# An antibody against nitrogen regulatory protein P-II, one substitution at a time

Our target was nitrogen regulatory protein P-II from Pseudomonadota. The site combined helical surfaces with neighboring strands and loops, and the binder was an antibody Fv.

Here is the target sequence: MNTGAPLTKVLVIICEEALEPLLSRDIVACGAKGYSVATVRGRGHRGVRDAQWLLSSNVRFEILCTPEEAQSIAEQVRGKYERNFGLVLFCMDASTLDGI

And here is the starting design: VH: EVQLQQSGTVLARPGASVKMSCKASGYTFTNDFAHWVKQRPGQGLEWIGTILLEEGVMSYNQKFKGKAKLTAVTSASTAYMEVSSLTNEDSAVYYCTRPDLDGGKETVYWGQGTSVTVSS VL: DVLMTQTPLSLPVSLGDQASISCRSSQSYLFSDASDAIEWYLQKPGQSPKLLIYKLSNRASGVPDRFSGSGSGTDFTLKISRVEAEDLGVYYCFQYFMGSTFGGGTKLEIK

Here is the predicted structure of the unmutated complex.
């Protein structure tokens, strides 16, 4: 166990709302220390003309983690769900807020 | 060897419902997803939806919400699809399909299809 | 919903020819600069579809190396370097990055 490793990543997962209970369970099983979830809407570019809002409800997970945890969680979640459900995954950098 | 056995041909009247089955054999069920695909005569493939058998979590093509209903019996390794309020437009072959994402096999299994004919 | 437009609808070839089939999506990924959620299937007459290519460019188990997939953004291509008689049938592209959608199909047939 690497208890001293800095939490320098936020792994973001956007998925269908129906997956929320399953991803919550799987993220914790992969070793995540915590996460937040929000309902989101977004749009993609439709050809060269139009953009539309997504019609189905989506949720956005944000997981503060180490770089190693981000990689491991992403691989497990993609491997299990990506082919069967729509997913968007990416990472953001995070800094520790010392003295706050 | 993995095999997906689908239920037999259905002849139905307009307005009826049909429930078809897809049973998997030769498969270890840790993450068992079943997808359903429609193919009208002489036409292409159209994705209907998916179900994770163990958890019963579903995702549908918006076009088929209210038309198709996916269920499963995990202990019998069987996925079901019910198509309701049948019209001639529902006459098709319906495939079940199972992606194999485990162990690096990287293949997708398909059932033999269930032919549904709706006639007045 | 993402539309997948395949061209051509019919592709007559001689055995041994190279064949190229295009698929274009109506949308790109929201948060990715590369799309790898693309599959290609072959359906021979009277048979269920079979997977050829997954994750854009990887050949499925048992698929000969004359099949290759490529693409980026909204434009995707399946190539067959030397067509054999067993390759005849209807080819479908499939996306799963925003919903799940098949292309309309391309019939590969002998001249």
């Amino acid at each position: 166990m690497n208890t001293g490793a800095p939490l320098t990543k936020v792994l973001v997962i956007i998925c269908e709302e129906a997956l929320e209970p399953l991803l919550s369970r799987d993220i914790v099983a992969c070793g995540a220390k915590g996460y937040s979830v929000a309902t989101v809407r977004g749009r993609g570019h439709r050809g060269v003309r139009d953009a539309q809002w997504l019609l189905s409800s989506n949720v956005r997970f944000e997981i503060l983690c180490t770089p190693e945890e981000a990689q491991s969680i992403a691989e497990q979640v993609r491997g299990k769900y990506e082919r069967n459900f729509g997913l968007v995954l990416f990472c953001m950098d995070a800094s520790t807020l010392d003295g706050i | 060897e993995v095999q997906l056995q689908q239920s037999g041909t259905v002849l139905a009247r307009p307005g009826a419902s049909v429930k078809m089955s897809c049973k998997a054999s030769g498969y270890t069920f840790t993450n068992d997803f079943a997808h359903w695909v429609k193919q009208r005569p002489g036409q292409g493939l159209e994705w209907i939806g998916t179900i994770l058998l163990e958890e019963g979590v579903m995702s549908y093509n918006q076009k088929f919400k209210g038309k198709a209903k996916l269920t499963a019996v995990t202990s019998a390794s069987t996925a079901y699809m019910e198509v309701s309020s049948l019209t001639n437009e529902d006459s098709a072959v319906y495939y079940c399909t199972r992606p194999d994402l485990d162990g690096g096999k990287e293949t997708v299994y398909w059932g033999q299809g269930t032919s549904v004919t709706v006639s007045s | 919903d993402v539309l997948m437009t395949q061209t051509p609808l019919s592709l007559p070839v001689s055995l041994g020819d190279q064949a190229s089939i295009s698929c274009r999506s109506s949308q790109s990924y929201l948060f990715s600069d590369a799309s790898d959620a693309i599959e290609w299937y072959l359906q021979k007459p009277g048979q269920s579809p079979k997977l050829l290519i997954y994750k854009l460019s990887n050949r499925a188990s048992g698929v000969p190396d004359r099949f290759s997939g490529s693409g980026s953004g909204t434009d995707f291509t399946l190539k067959i370097s030397r067509v054999e008689a067993e390759d005849l049938g209807v080819y479908y592209c499939f996306q799963y990055f925003m919903g799940s959608t098949f292309g309309g199909g391309t019939k590969l047939e002998i001249k």

Every structure and every effect on binding came from a model's predictions, not from measurement. Numbering is sequential along each chain.

At the outset, the heavy chain met target A18, L22 and R25 and much of the stretch from K80 to F85. The light chain approached target E82 and R83, along with V88 and F90. Each variant was made from the best design so far, which I'll call the template, and compared with it.

## Heavy-chain V to I at position 57

We begin with V to I at position 57, which ranked worse. Heavy-chain V57 lay against target A18, L22 and F85, and I57 kept those partners. However, the pose shifted, and heavy-chain P99 and L101 lost contact with target R83. Perhaps the extra carbon could be accommodated only by moving the antibody. V57 stayed.

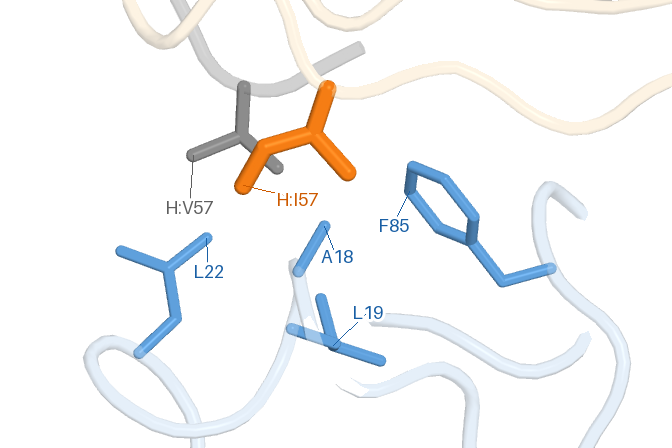
Heavy-chain V to I at position 57, with the old side chain gray, the new one orange, and target A18, L19, L22 and F85 blue. Dashes in these pictures mark polar contacts in a single prediction; only those that persist from model to model count as bonds in the text.

## Heavy-chain F to L at position 33

F to L at position 33 was predicted to be severely damaging. The ring of heavy-chain F33 had rested against target Y81, N84 and F85. With L there, the antibody could not be placed reliably, so we have no new contacts to read. A branched side chain may have been a poor replacement for a broad, flat ring. The template kept F33.

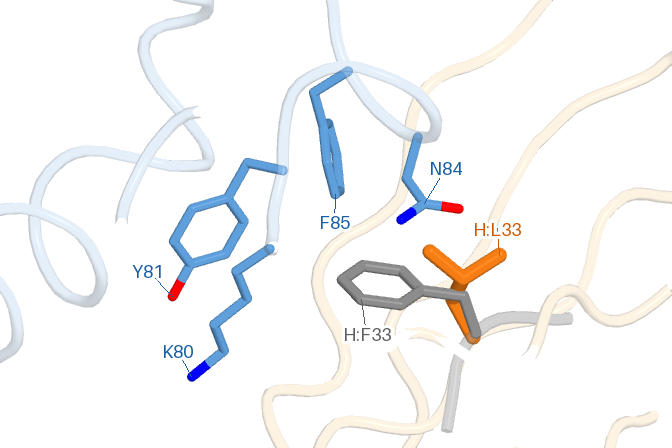
Heavy-chain F to L at position 33, laid onto the earlier design's pose beside target K80, Y81, N84 and F85.

## Light-chain Y to W at position 96

Over in the light chain, Y to W at position 96 was far inferior by the score. Light-chain Y96 had leaned on target E82 and R83, whereas the variant yielded no trustworthy pose. Aromatic character alone was apparently insufficient, possibly because the larger double ring did not fit. Y96 remained.

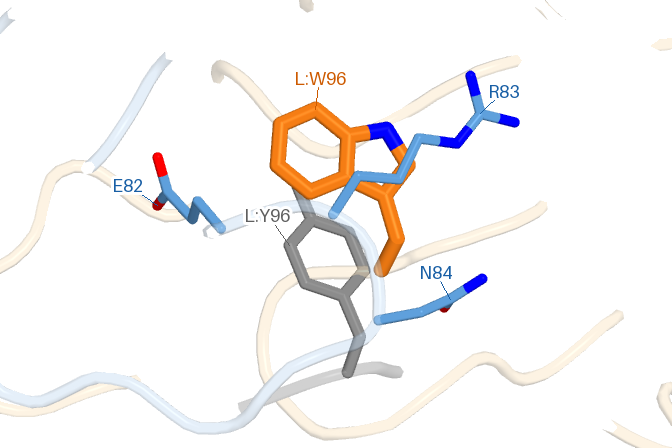
Light-chain Y to W at position 96, near target E82, R83 and N84.

## Light-chain F to E at position 94

F to E at position 94 was computed to be strongly unfavorable. Light-chain F94 only grazed target R83, and you might expect an acid to pair with that positive charge. Yet the variant's placement was too uncertain to show any contacts. The ring may have supported the surrounding antibody structure, and it stayed in the template.

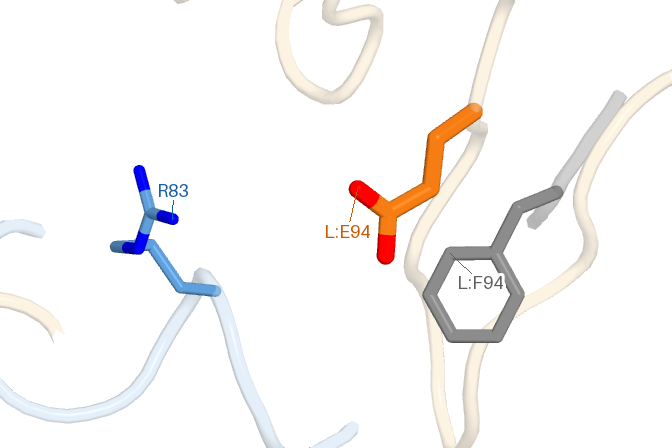
Light-chain F to E at position 94, beside target R83.

## Light-chain S to K at position 100

The variant with S to K at position 100 ranked better. Light-chain S100 had made no consistent contact with the target, but K100 lay along target N84 and hydrogen-bonded to its backbone. The pose shifted, and heavy-chain T50 also came against N84. The longer side chain plausibly brought a hydrogen-bond donor within reach. This variant became the template.

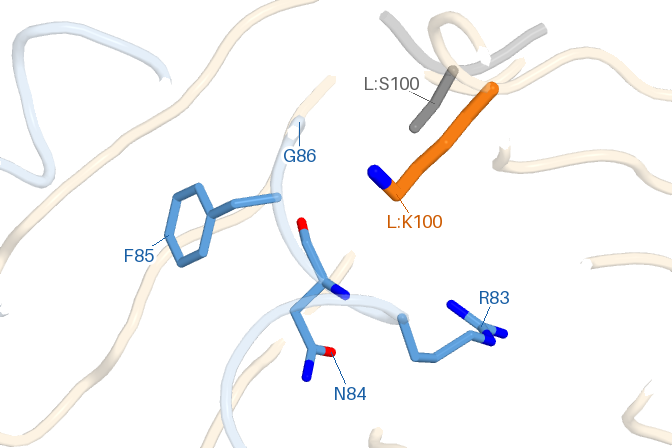
Light-chain S to K at position 100, with target R83, N84, F85 and G86.

## Light-chain G to N at position 99

Next door, G to N at position 99 ranked about the same. Both light-chain residues merely brushed target L54. Although the pose moved, the added amide found no substantial partner, which may explain the neutral result. G99 was retained.

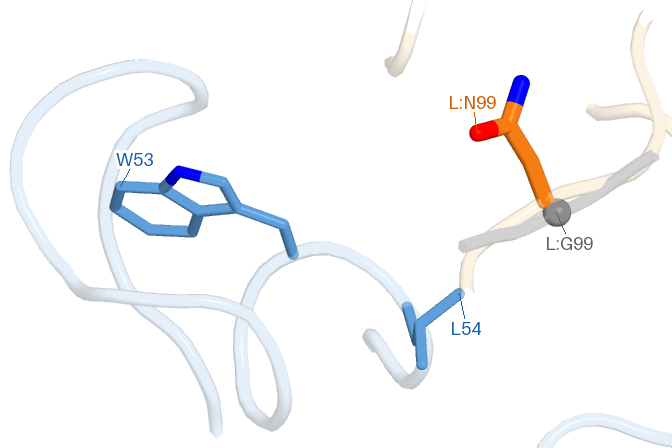
Light-chain G to N at position 99, near target W53 and L54.

## Heavy-chain T to V at position 50

T to V at position 50 was superior by the score and was carried forward. Heavy-chain T50 had touched target N84 and F85, while V50 in this variant touched only F85, so no added contact explained the gain. The substitution exchanged a hydroxyl for a methyl at nearly constant size. I would infer that a wholly nonpolar surface better suited the target's aromatic ring.

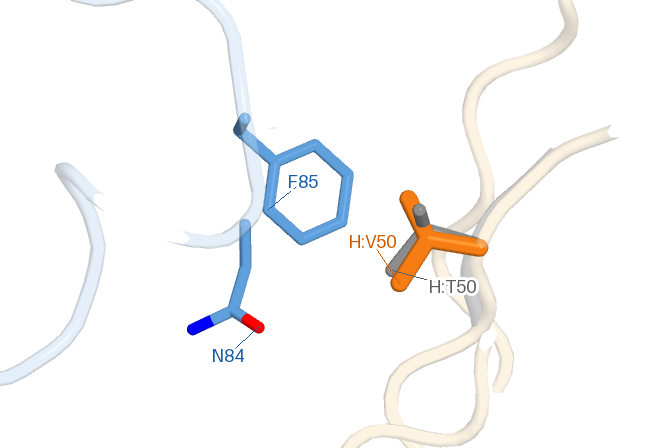
Heavy-chain T to V at position 50, beside target N84 and F85.

## Light-chain D to S at position 33

D to S at position 33 was predicted to be tolerated, with no real gain. Light-chain D33 had formed a salt bridge with target R78. S33 instead lay against R78 and made a backbone hydrogen bond to it, so one interaction may have compensated for the other. The template kept D33.

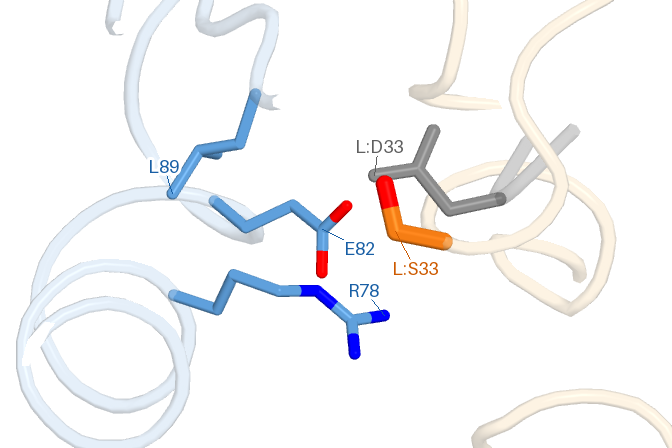
Light-chain D to S at position 33, with target R78, E82 and L89.

## Light-chain M to F at position 98

By the score, M to F at position 98 was roughly level with the template. Either light-chain residue made only glancing contact with target W53, so the new ring apparently added little packing. Elsewhere, light-chain D1 gained a backbone hydrogen bond to target D50, without evident benefit. M98 stayed.

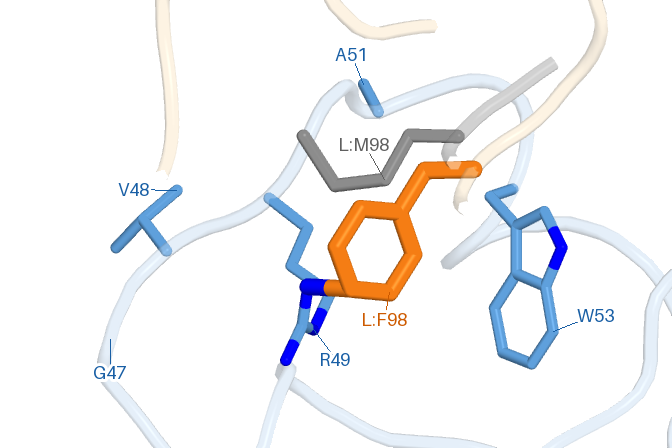
Light-chain M to F at position 98, near target G47, V48, R49, A51 and W53.

## Heavy-chain L to Y at position 52

L to Y at position 52 was predicted to be advantageous. Heavy-chain L52 had scarcely reached target L22. Y52 settled against target L22, K80, Y81 and F85 and hydrogen-bonded to K80, while light-chain Q27 gained contact with target R46. The ring probably filled underused space, with its hydroxyl suiting the polar edge of that patch. Y52 joined the template.

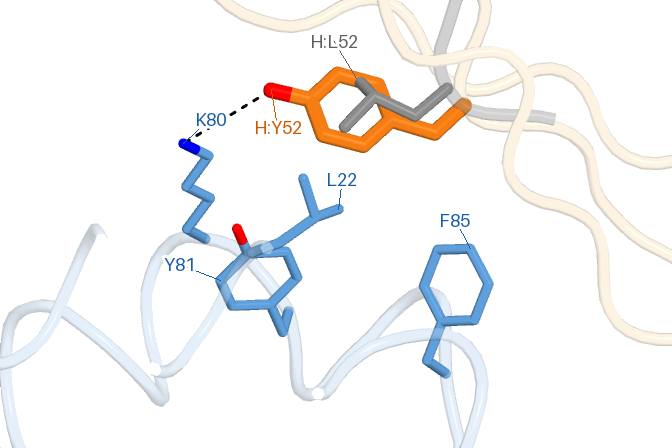
Heavy-chain L to Y at position 52, with target L22, K80, Y81 and F85.

## Heavy-chain F to T at position 33

With T replacing F at heavy-chain position 33, the variant ranked far worse. In this template, F33 contacted target N84 and F85, but T33 reached only N84. Heavy-chain Y52 also lost its packing against target K80, and light-chain Q27 lost target R46. Together with the L variant, this suggested that the position needed a ring's breadth. F33 was kept.

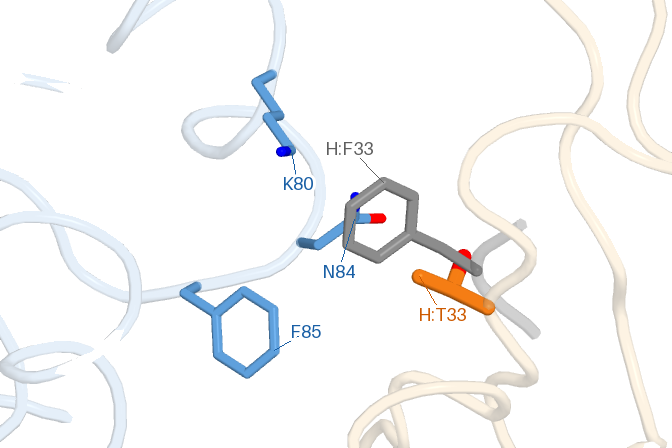
Heavy-chain F to T at position 33, beside target K80, N84 and F85.

## Heavy-chain F to Y at position 33

F to Y at position 33 was computed to be about neutral. Heavy-chain Y33 preserved the contacts with target N84 and F85, consistent with a need for the ring, and added a hydrogen bond to the target's K80 backbone. Losses elsewhere may have offset that bond: light-chain Q27 left target R46, and light-chain D36 lost its salt bridge with target R78. The template was unchanged.

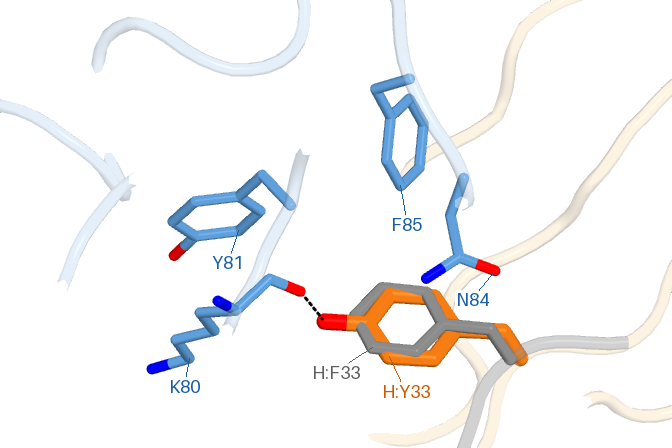
Heavy-chain F to Y at position 33, with target K80, Y81, N84 and F85.

## Heavy-chain L to Y at position 101

The ranking hardly moved with L to Y at position 101. Both heavy-chain residues rested against target R83, and the variant lacked the salt bridge between light-chain K55 and target E82. Either side chain seemed to offer R83 an adequate surface, and L101 remained.

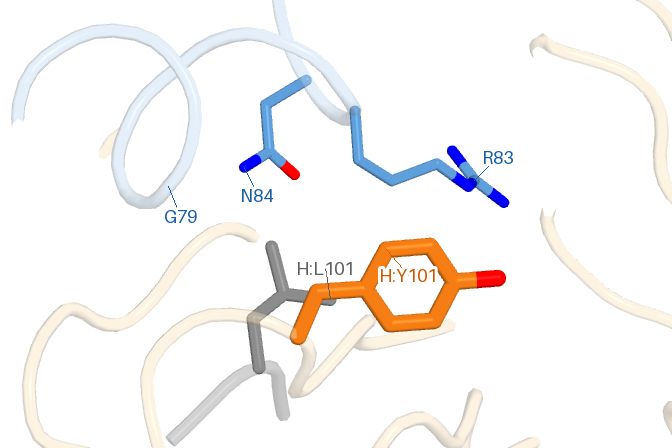
Heavy-chain L to Y at position 101, near target G79, R83 and N84.

## Light-chain D to G at position 36

D to G at position 36 was predicted to be tolerated, ranking alongside the template. Light-chain D36 had formed a salt bridge with target R78, whereas G36 had no lasting contact. The bridge from light-chain K55 to target E82 disappeared too. These charge pairs apparently contributed little overall, as often happens where water competes for them. D36 stayed.

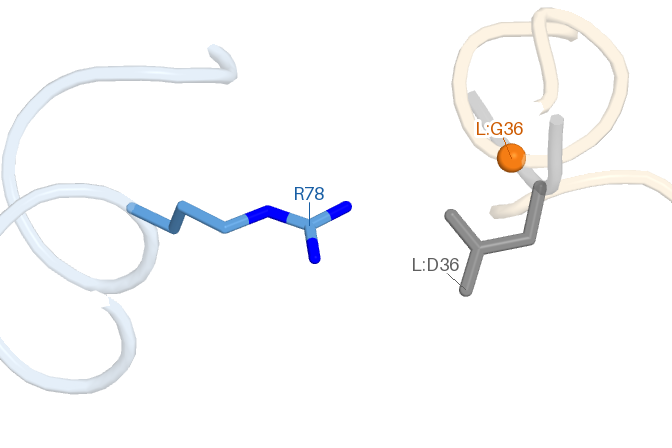
Light-chain D to G at position 36, beside target R78.

## Light-chain F to A at position 94

F to A at position 94 was far inferior by the score. Light-chain F94 by now sat against target R83, and A94 made no steady contact. Light-chain Y29 gained target V88, but heavy-chain Y52 lost target F85, heavy-chain P99 lost target R83, and light-chain Q27 lost target R46. These scattered losses, together with the E variant, suggested that the ring helped organize the wider interface. F94 was retained.

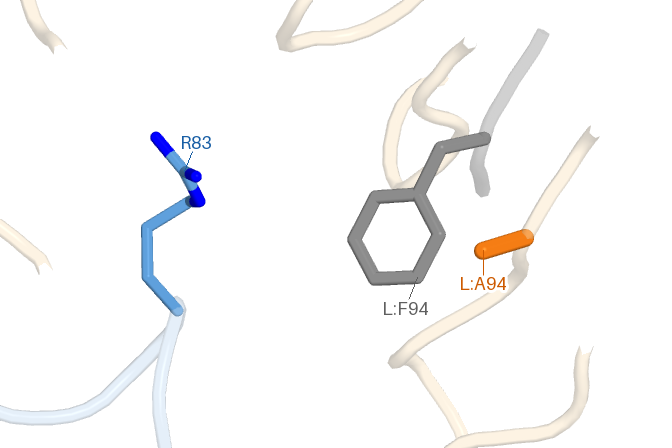
Light-chain F to A at position 94, beside target R83.

## Light-chain K100 with heavy-chain V50 and Y52

The best design carried light-chain S to K at position 100, heavy-chain T to V at position 50 and heavy-chain L to Y at position 52. It ranked far better than the start, and its interface was predicted with confidence.

Here is its sequence: VH: EVQLQQSGTVLARPGASVKMSCKASGYTFTNDFAHWVKQRPGQGLEWIGVIYLEEGVMSYNQKFKGKAKLTAVTSASTAYMEVSSLTNEDSAVYYCTRPDLDGGKETVYWGQGTSVTVSS VL: DVLMTQTPLSLPVSLGDQASISCRSSQSYLFSDASDAIEWYLQKPGQSPKLLIYKLSNRASGVPDRFSGSGSGTDFTLKISRVEAEDLGVYYCFQYFMGKTFGGGTKLEIK

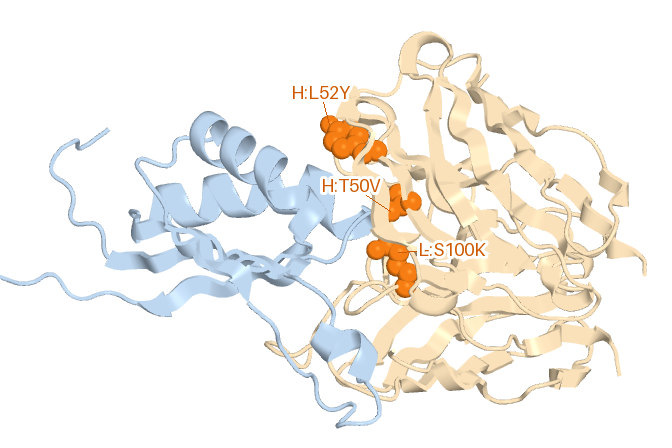
The final complex, with the target pale blue, the binder pale orange, and the side chains that differ from the start as orange spheres.

So what did this target want from a binder? The predictions favored close packing around target K80 to F85 and nearby L22. Against target F85, they preferred F or Y at heavy-chain 33, a small nonpolar V at 50, and a Y at 52 that could both pack and hydrogen-bond. Target N84 was served by hydrogen bonds from heavy-chain H35 and the long light-chain K100.

Around target R83, the predictions favored keeping the rings of light-chain F94 and Y96, with either L or Y at heavy-chain 101. Light-chain E39 and Y41 supplied polar partners there, though neither was varied. The substitutions tried at light-chain 33, 36, 98 and 99 made little difference.

What the predictions argued against was extra bulk at heavy-chain 57, a larger ring at light-chain 96, and the loss of the ring at heavy-chain 33 or light-chain 94, even where its direct contact with the target looked modest.